# Shaping a nanobody against pseudoazurin

The target is pseudoazurin from Pseudomonadota, a small copper protein that carries electrons. The site considered here spans several loops and neighbouring helices, with a largely nonpolar centre and basic residues nearby.

Target sequence: MTLLPPSRLAALLLCGGATTLAHAETWEVRMLNRGPHGPMAYEPEFVRAAPGDTIRFVVASSGHDAVSIDGMAPAGATPFRGKVNQEIAVTLTEPGLYGVKCLPHYAMGMVMLIQVGDAPLSALAVPDAVPPQAQQRFQAIVARAQAGAK

Starting nanobody (VHH) sequence: ELQLVESGGGLVQAGGSLTVSCAASGRTFGLLFMGWSRQAPGKERELVAGIAWMGYIYYADSVKGRFTISRDNAKNTLYLQMNSLKPEDTAMYYCAAEQLLGDDEDDFDEYFYWGQGTQVTVSG

Modelled complex:
Amino acid sequence: MTLLPPSRLAALLLCGGATTLAHAETWEVRMLNRGPHGPMAYEPEFVRAAPGDTIRFVVASSGHDAVSIDGMAPAGATPFRGKVNQEIAVTLTEPGLYGVKCLPHYAMGMVMLIQVGDAPLSALAVPDAVPPQAQQRFQAIVARAQAGAK
Amino acid sequence: ELQLVESGGGLVQAGGSLTVSCAASGRTFGLLFMGWSRQAPGKERELVAGIAWMGYIYYADSVKGRFTISRDNAKNTLYLQMNSLKPEDTAMYYCAAEQLLGDDEDDFDEYFYWGQGTQVTVSG
């Protein structure tokens, strides 16, 4: 009678014994004319998500959208583009760092950052094509996120 | 393509006033944003003022109450009236625009334009 190794059997028992399965979570992000750190902002500006979580962009102030930034997504990620005043929900399966912009206010720096999984924030690469105010906003978002983690 | 040409920069004494202009020419439709950024030597470029989607007006805290942005749509010209100028306002002032061309969620071209800049120097 060949049994599985004790470690594999114990792992199977732990999985089978848990009544609280890992659930995909939904994170709400509000699109605002003014956030805590300036005008034209997402709130929260930074989300730590697990692979398979959903980000729901909510119209809290009119005149905004949520659009993926070219060059700021992991390989295999599906681009998304909401219309102005459209509430969208996007499920993010690929681990990595995702940049999101508001098209009408991109030049003003209306961006936010999503971390899916364990990708380090120090690895964030912002393409040169990103407007300077948005580049500065990403730098500030990372600095606040890193300061909060201490 | 859209072209942006700034003018009106110069040397002014502290407490003085100056107006800079940005003339837009060429393909001038589909503008989501027009504004002014400035860059002093050794500093990062700073968005100073802007007119965004639906006529929303932005000012940096450092210039609120002193600077006024306006746009003449018939002339496609953006203005920045600068009053109560300080030495720390000394910078190259750049006109910027964001243009979106296309018709829906799947097909658009997004363009960012910068002028060559106009120098504002505040002495005193």

All structures and binding effects here are model predictions, not experimental findings. Residues are numbered sequentially along each chain, not by an antibody scheme.

## The CDR loops and the centre of the site

M54Y replaces a CDR2 methionine that has no steady contact with the target. The predicted consequence is greatly weakened binding. The variant has no reliable pose, and the contacts do not explain the loss.

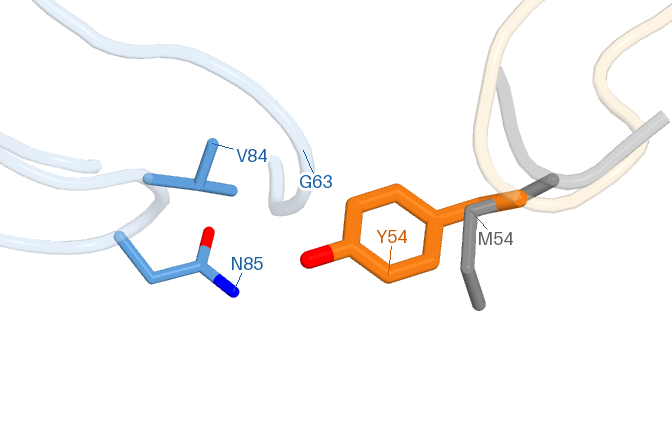
M54Y, with the old side chain gray, the new one orange, and target Gly63, Val84 and Asn85 blue. Only one of the repeated predictions is pictured each time, with dashes for its possible hydrogen bonds; the description keeps to bonds found in a majority of the models.

E110Y changes a CDR3 glutamate that forms a salt bridge with target Lys101 and rests against Leu103 and Tyr106. In this variant, modelled binding is far weaker than in the starting design. No dependable pose emerges; losing the charge pair is a likely cause.

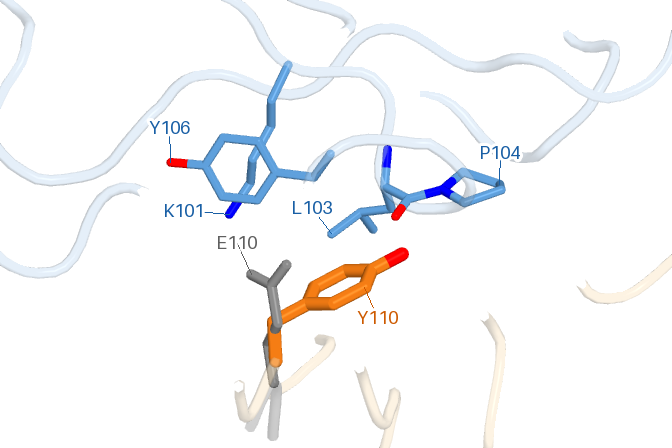
E110Y laid onto the earlier pose, near target Lys101, Leu103 and Tyr106.

Y56L, L100Y and E110I come together. Binder Tyr56 in CDR2 lies against target Asn33 and Met40, Leu100 in CDR3 grazes target Arg81, and Glu110 pairs with target Lys101. If all three are introduced, binding is expected to weaken sharply. The pose is uncertain, and although the salt bridge is again removed, no single substitution can be blamed.

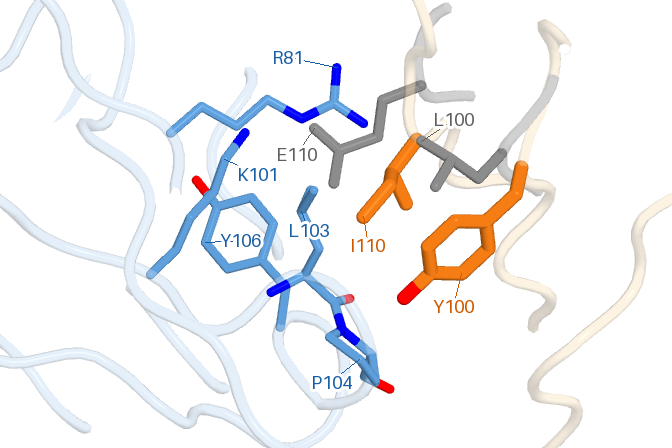
E110I and L100Y laid onto the earlier pose, near target Arg81 and Lys101.

F112E replaces a CDR3 ring that sits against target Tyr106, Ala107 and Pro131. Per the model, binding moves steeply downward. No clear pose results, plausibly because a carboxylate is costly to strip of water beside these largely nonpolar residues.

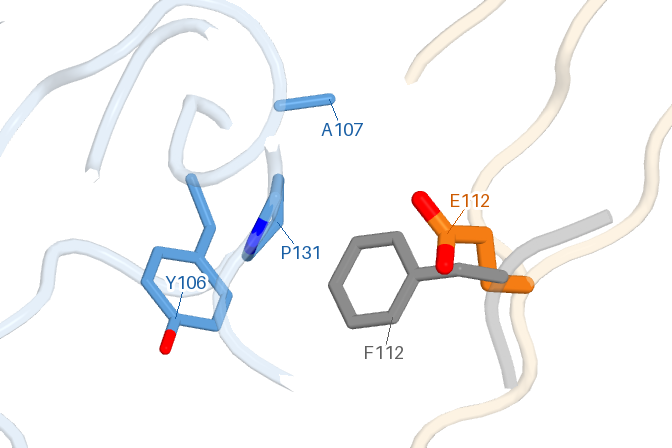
F112E beside target Tyr106, Ala107 and Pro131.

Y56S, E98G and E110Y alter the binder's contacts with target Asn33, Met40 and Lys101, along with CDR3 Glu98, which brushes target Leu103, Pro104, Tyr106 and Ala107. After these substitutions, predicted affinity is much lower. The complex is poorly defined, and E110Y, already damaging alone, could be enough to explain it.

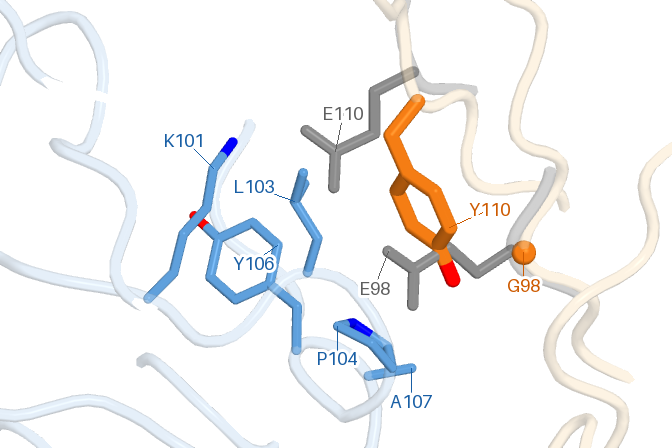
E110Y and E98G laid onto the earlier pose, near target Lys101, Tyr106 and Ala107.

L32F enlarges a CDR1 leucine nestled against target Leu103 and Pro104. The computed consequence is weakened binding. The new ring cannot be placed reliably; it may fit this spot less well than a branched aliphatic chain.

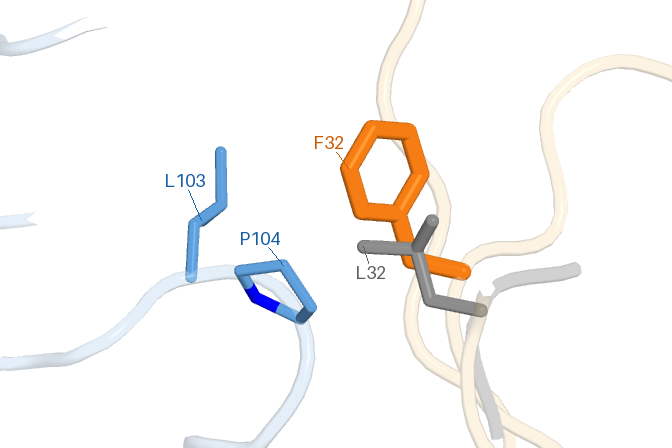
L32F beside target Leu103 and Pro104.

E98G alone removes the binder side chain that skims target Leu103, Pro104, Tyr106 and Ala107. In this variant, predicted binding is weaker than in the starting design. The pose is unsettled, suggesting that the glutamate matters more than its light contacts imply.

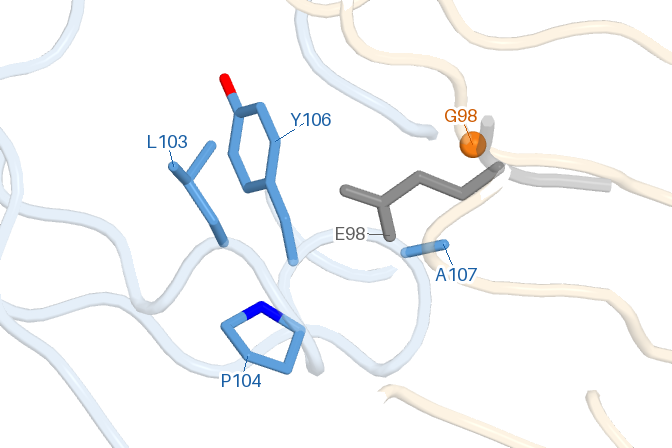
E98G near target Leu103, Pro104, Tyr106 and Ala107.

## CDR2 and the target's loops

Y56R swaps the binder ring lying on target Asn33 and Met40 for a flexible, positive side chain. With it, binding is expected to weaken greatly. There is no trustworthy pose, but this patch probably prefers a flat, uncharged partner. The starting design remains the best so far.

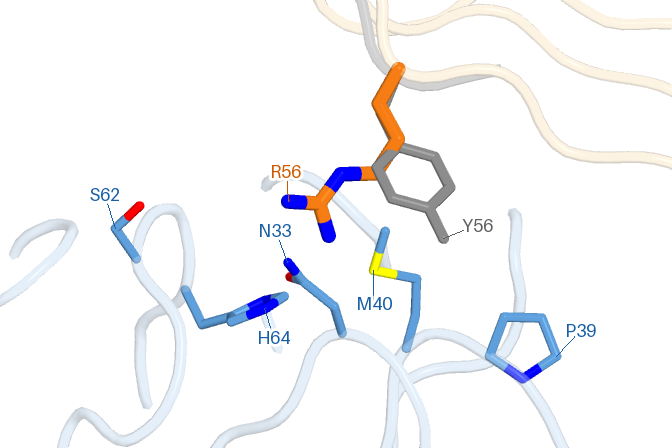
Y56R laid onto the earlier pose, near target Asn33, Pro39 and Met40.

A52P, W53I and F112L arrive as a set. In CDR2, Ala52 only grazes target Pro104, His105 and Met108, while Trp53 leans on target Pro104; in CDR3, Phe112 covers target Tyr106, Ala107 and Pro131. Per the model, binding moves upward, and all three are carried forward.

Binder Pro52 now presses against target His105 and Met108, whereas Ile53 just reaches target Pro104 and Leu112 keeps only target Pro131. Elsewhere, binder Met54 gains contact with target Gly63 and a backbone hydrogen bond to His105, and binder Glu98 settles against target Tyr106. Proline may fill space and stiffen CDR2 in a useful shape, though no variant isolates its share.

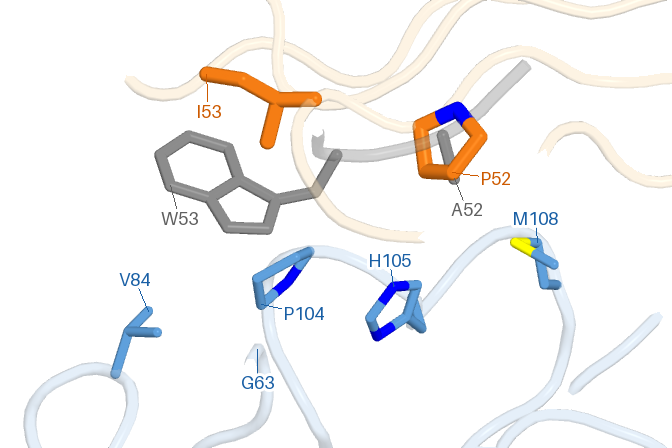
A52P and W53I near target Pro104, His105 and Met108.

M54Y is now made in this background, where the methionine touches target Gly63 and Val84 and makes the backbone hydrogen bond to His105. After the substitution, predicted affinity is much higher, and it is kept. Binder Tyr54 retains those contacts and adds target Pro104. Binder Leu32 also gains contact with that proline, while Glu98 eases off target Tyr106.

The same substitution was very harmful in the starting design. The intervening changes probably position CDR2 so that the ring has a surface to lie on, a reminder that a side chain's value depends on its neighbours.

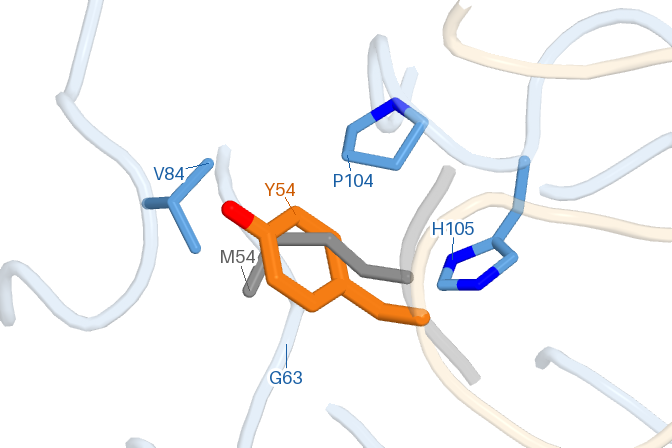
M54Y among target Gly63, Val84, Pro104 and His105.

## CDR3 and the target's helices

E98G, E105P and D107S remove acidic side chains from CDR3. Glu98 lightly touches the centre of the site, Glu105 grazes target Lys83, and Asp107 has no steady partner. The predicted consequence is greatly weakened binding. No reliable pose remains; altered loop shape and reduced attraction to the target's basic residues could both contribute.

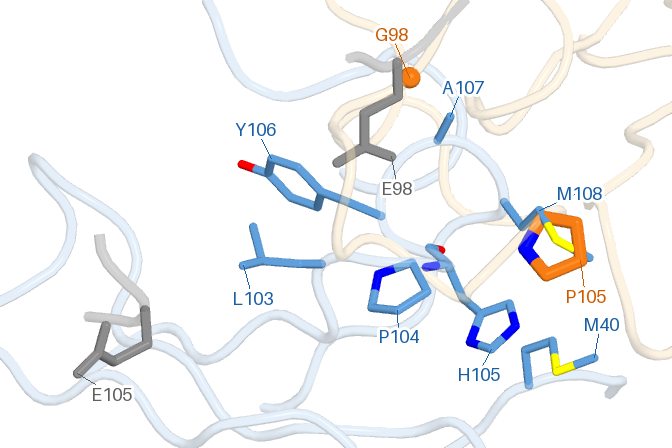
E98G and E105P laid onto the earlier pose, near target Leu103, Tyr106 and Ala107.

E98G by itself takes away the glutamate brushing target Leu103, Pro104, Tyr106 and Ala107. In this variant, modelled binding is far weaker than in the best design so far. Gly98 makes no lasting target contact, and framework Leu47 loses its backbone hydrogen bond to target Gln133. That distant loss suggests a shift in how the whole nanobody sits.

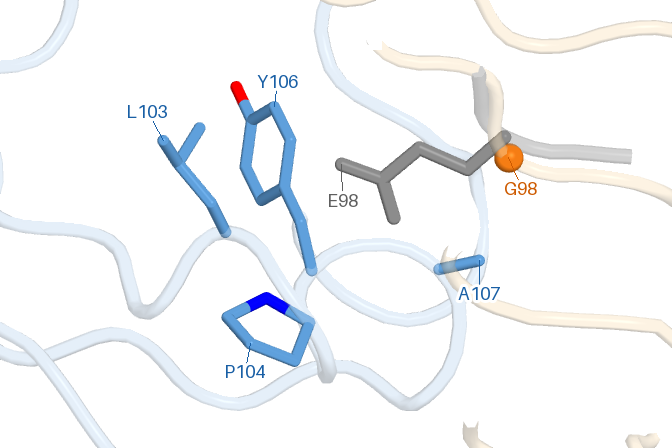
E98G beside target Leu103, Pro104, Tyr106 and Ala107.

L112E puts a charge where the binder's leucine rests on target Pro131. If it is introduced, binding is predicted to weaken sharply. Glu112 only skims target Ala129 and Pro131. Binder Leu32 loses its packing against target Pro104, and framework Arg45 and Leu47 lose their backbone hydrogen bonds to target Gln136 and Gln133. As with F112E, the position appears to need a nonpolar side chain.

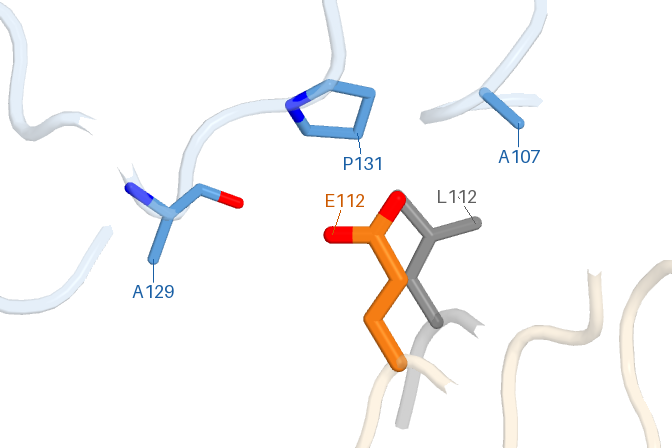
L112E near target Ala107, Ala129 and Pro131.

## Around the nonpolar centre

L32D replaces the CDR1 leucine lying against target Leu103 and Pro104. Per the model, binding moves far downward. The aspartate scarcely reaches Pro104, and is probably too short and too polar for this hydrophobic pair.

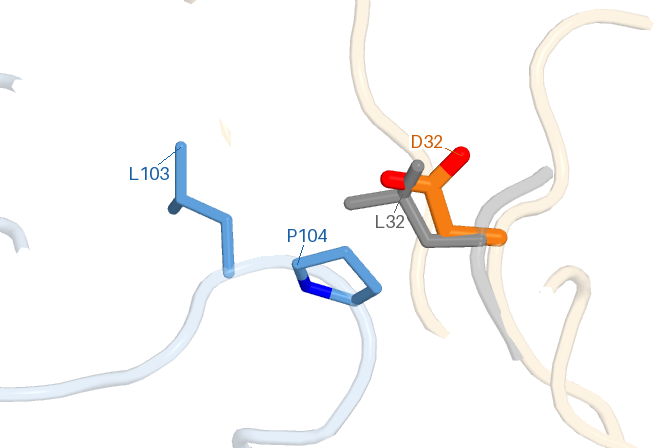
L32D beside target Leu103 and Pro104.

Y54H changes the CDR2 ring that covers target Gly63, Val84 and Pro104. Afterward, computed affinity is lower. Histidine keeps the same partners and the backbone hydrogen bond to target His105, so the contacts do not explain the drop. Its smaller, more polar ring may cover them less effectively.

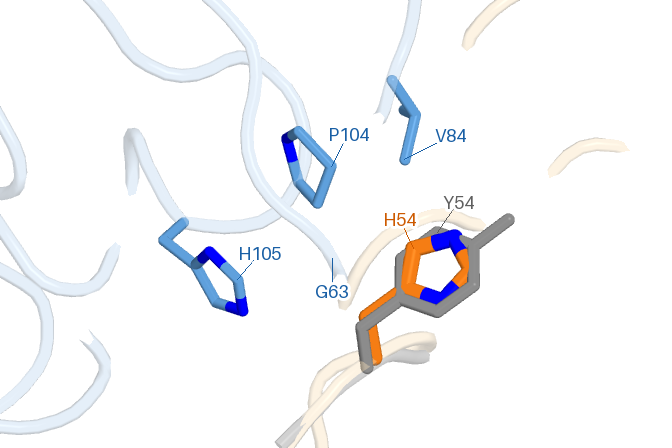
Y54H among target Gly63, Val84, Pro104 and His105.

E98L puts a nonpolar side chain where the binder's glutamate lightly meets target Leu103, Pro104, Tyr106 and Ala107. The predicted consequence is much weaker binding. The pose is uncertain, but since both glycine and leucine fare poorly, the glutamate's polar tip probably matters.

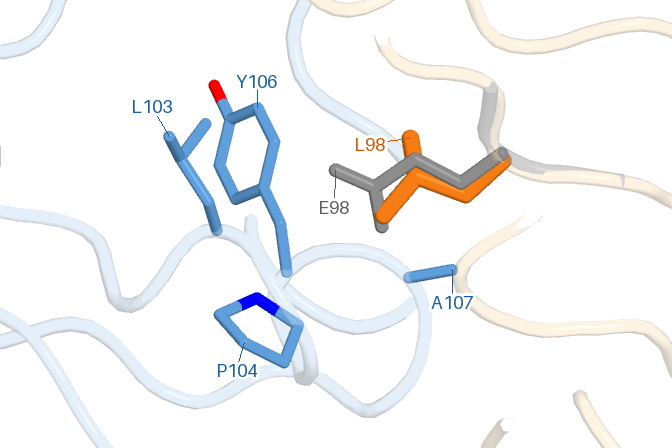
E98L laid onto the earlier pose, near target Tyr106 and Ala107.

F33Y adds a hydroxyl to the CDR1 ring resting on target Ala107 and Met108. In this variant, predicted binding is weaker than in the best design so far. The contacts are unchanged and give no explanation, though the hydroxyl may lose water without finding a partner.

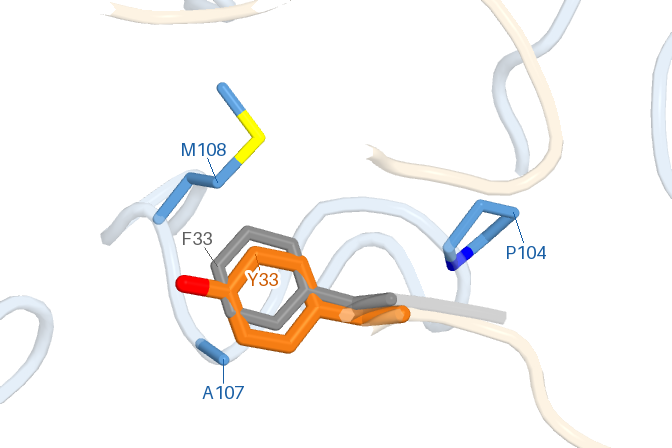
F33Y beside target Pro104, Ala107 and Met108.

Y56F removes a hydroxyl from the CDR2 tyrosine, which by now only grazes target Asn33, Met40 and Met108. With this substitution, binding is predicted to improve, and it is kept. Phe56 lies against target Asn33, Pro39 and Met40, probably because the plain ring can settle closer to this mostly nonpolar patch.

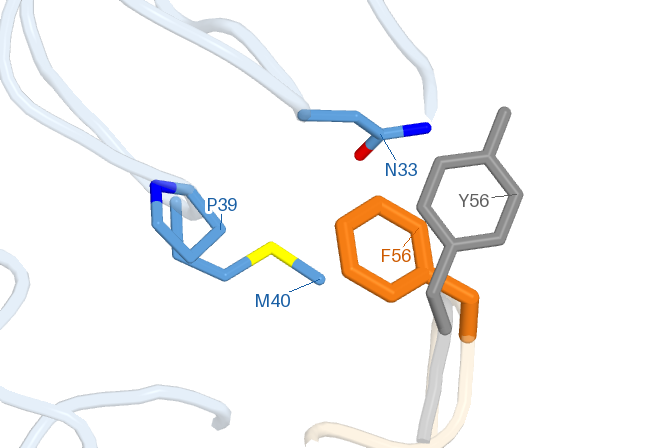
Y56F beside target Asn33, Pro39 and Met40.

## The whole interface

The best design overall carries A52P, W53I, M54Y, Y56F and F112L. Its interface is modelled with confidence, and its predicted binding is far better than that of the starting design.

Final sequence: ELQLVESGGGLVQAGGSLTVSCAASGRTFGLLFMGWSRQAPGKERELVAGIPIYGFIYYADSVKGRFTISRDNAKNTLYLQMNSLKPEDTAMYYCAAEQLLGDDEDDFDEYLYWGQGTQVTVSG

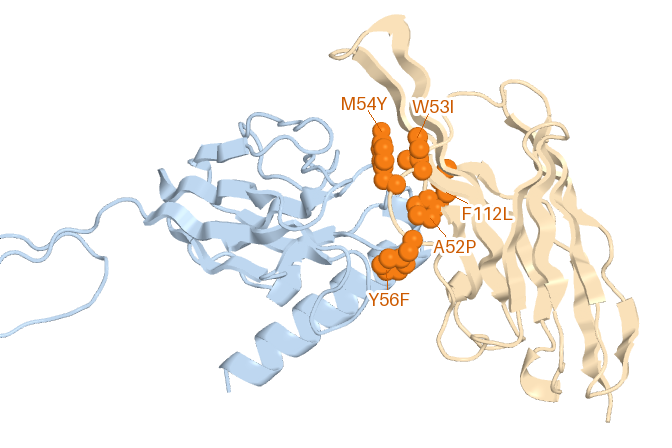
The final complex, with the target pale blue, the binder pale orange and the changed side chains as orange spheres.

The predictions favor a closely fitted nonpolar face over target Leu103, Pro104, Ala107 and Met108, supplied by binder Leu32, Phe33, Leu47 and Tyr58. In CDR2 they favor phenylalanine at 56 and tyrosine at 54, the latter helping only once Pro52, Ile53 and Leu112 are present as a group. Binder position 112 suits a hydrophobic side chain against target Pro131.

They also favor keeping binder Glu110, paired with target Lys101, and binder Glu98, which in the final model hydrogen-bonds to the backbone of target Ala107. They argue against replacing either glutamate, and against giving the binder an acid at 32 or 112, arginine at 56, a bulky ring at 32, or a more polar ring at 33 or 54.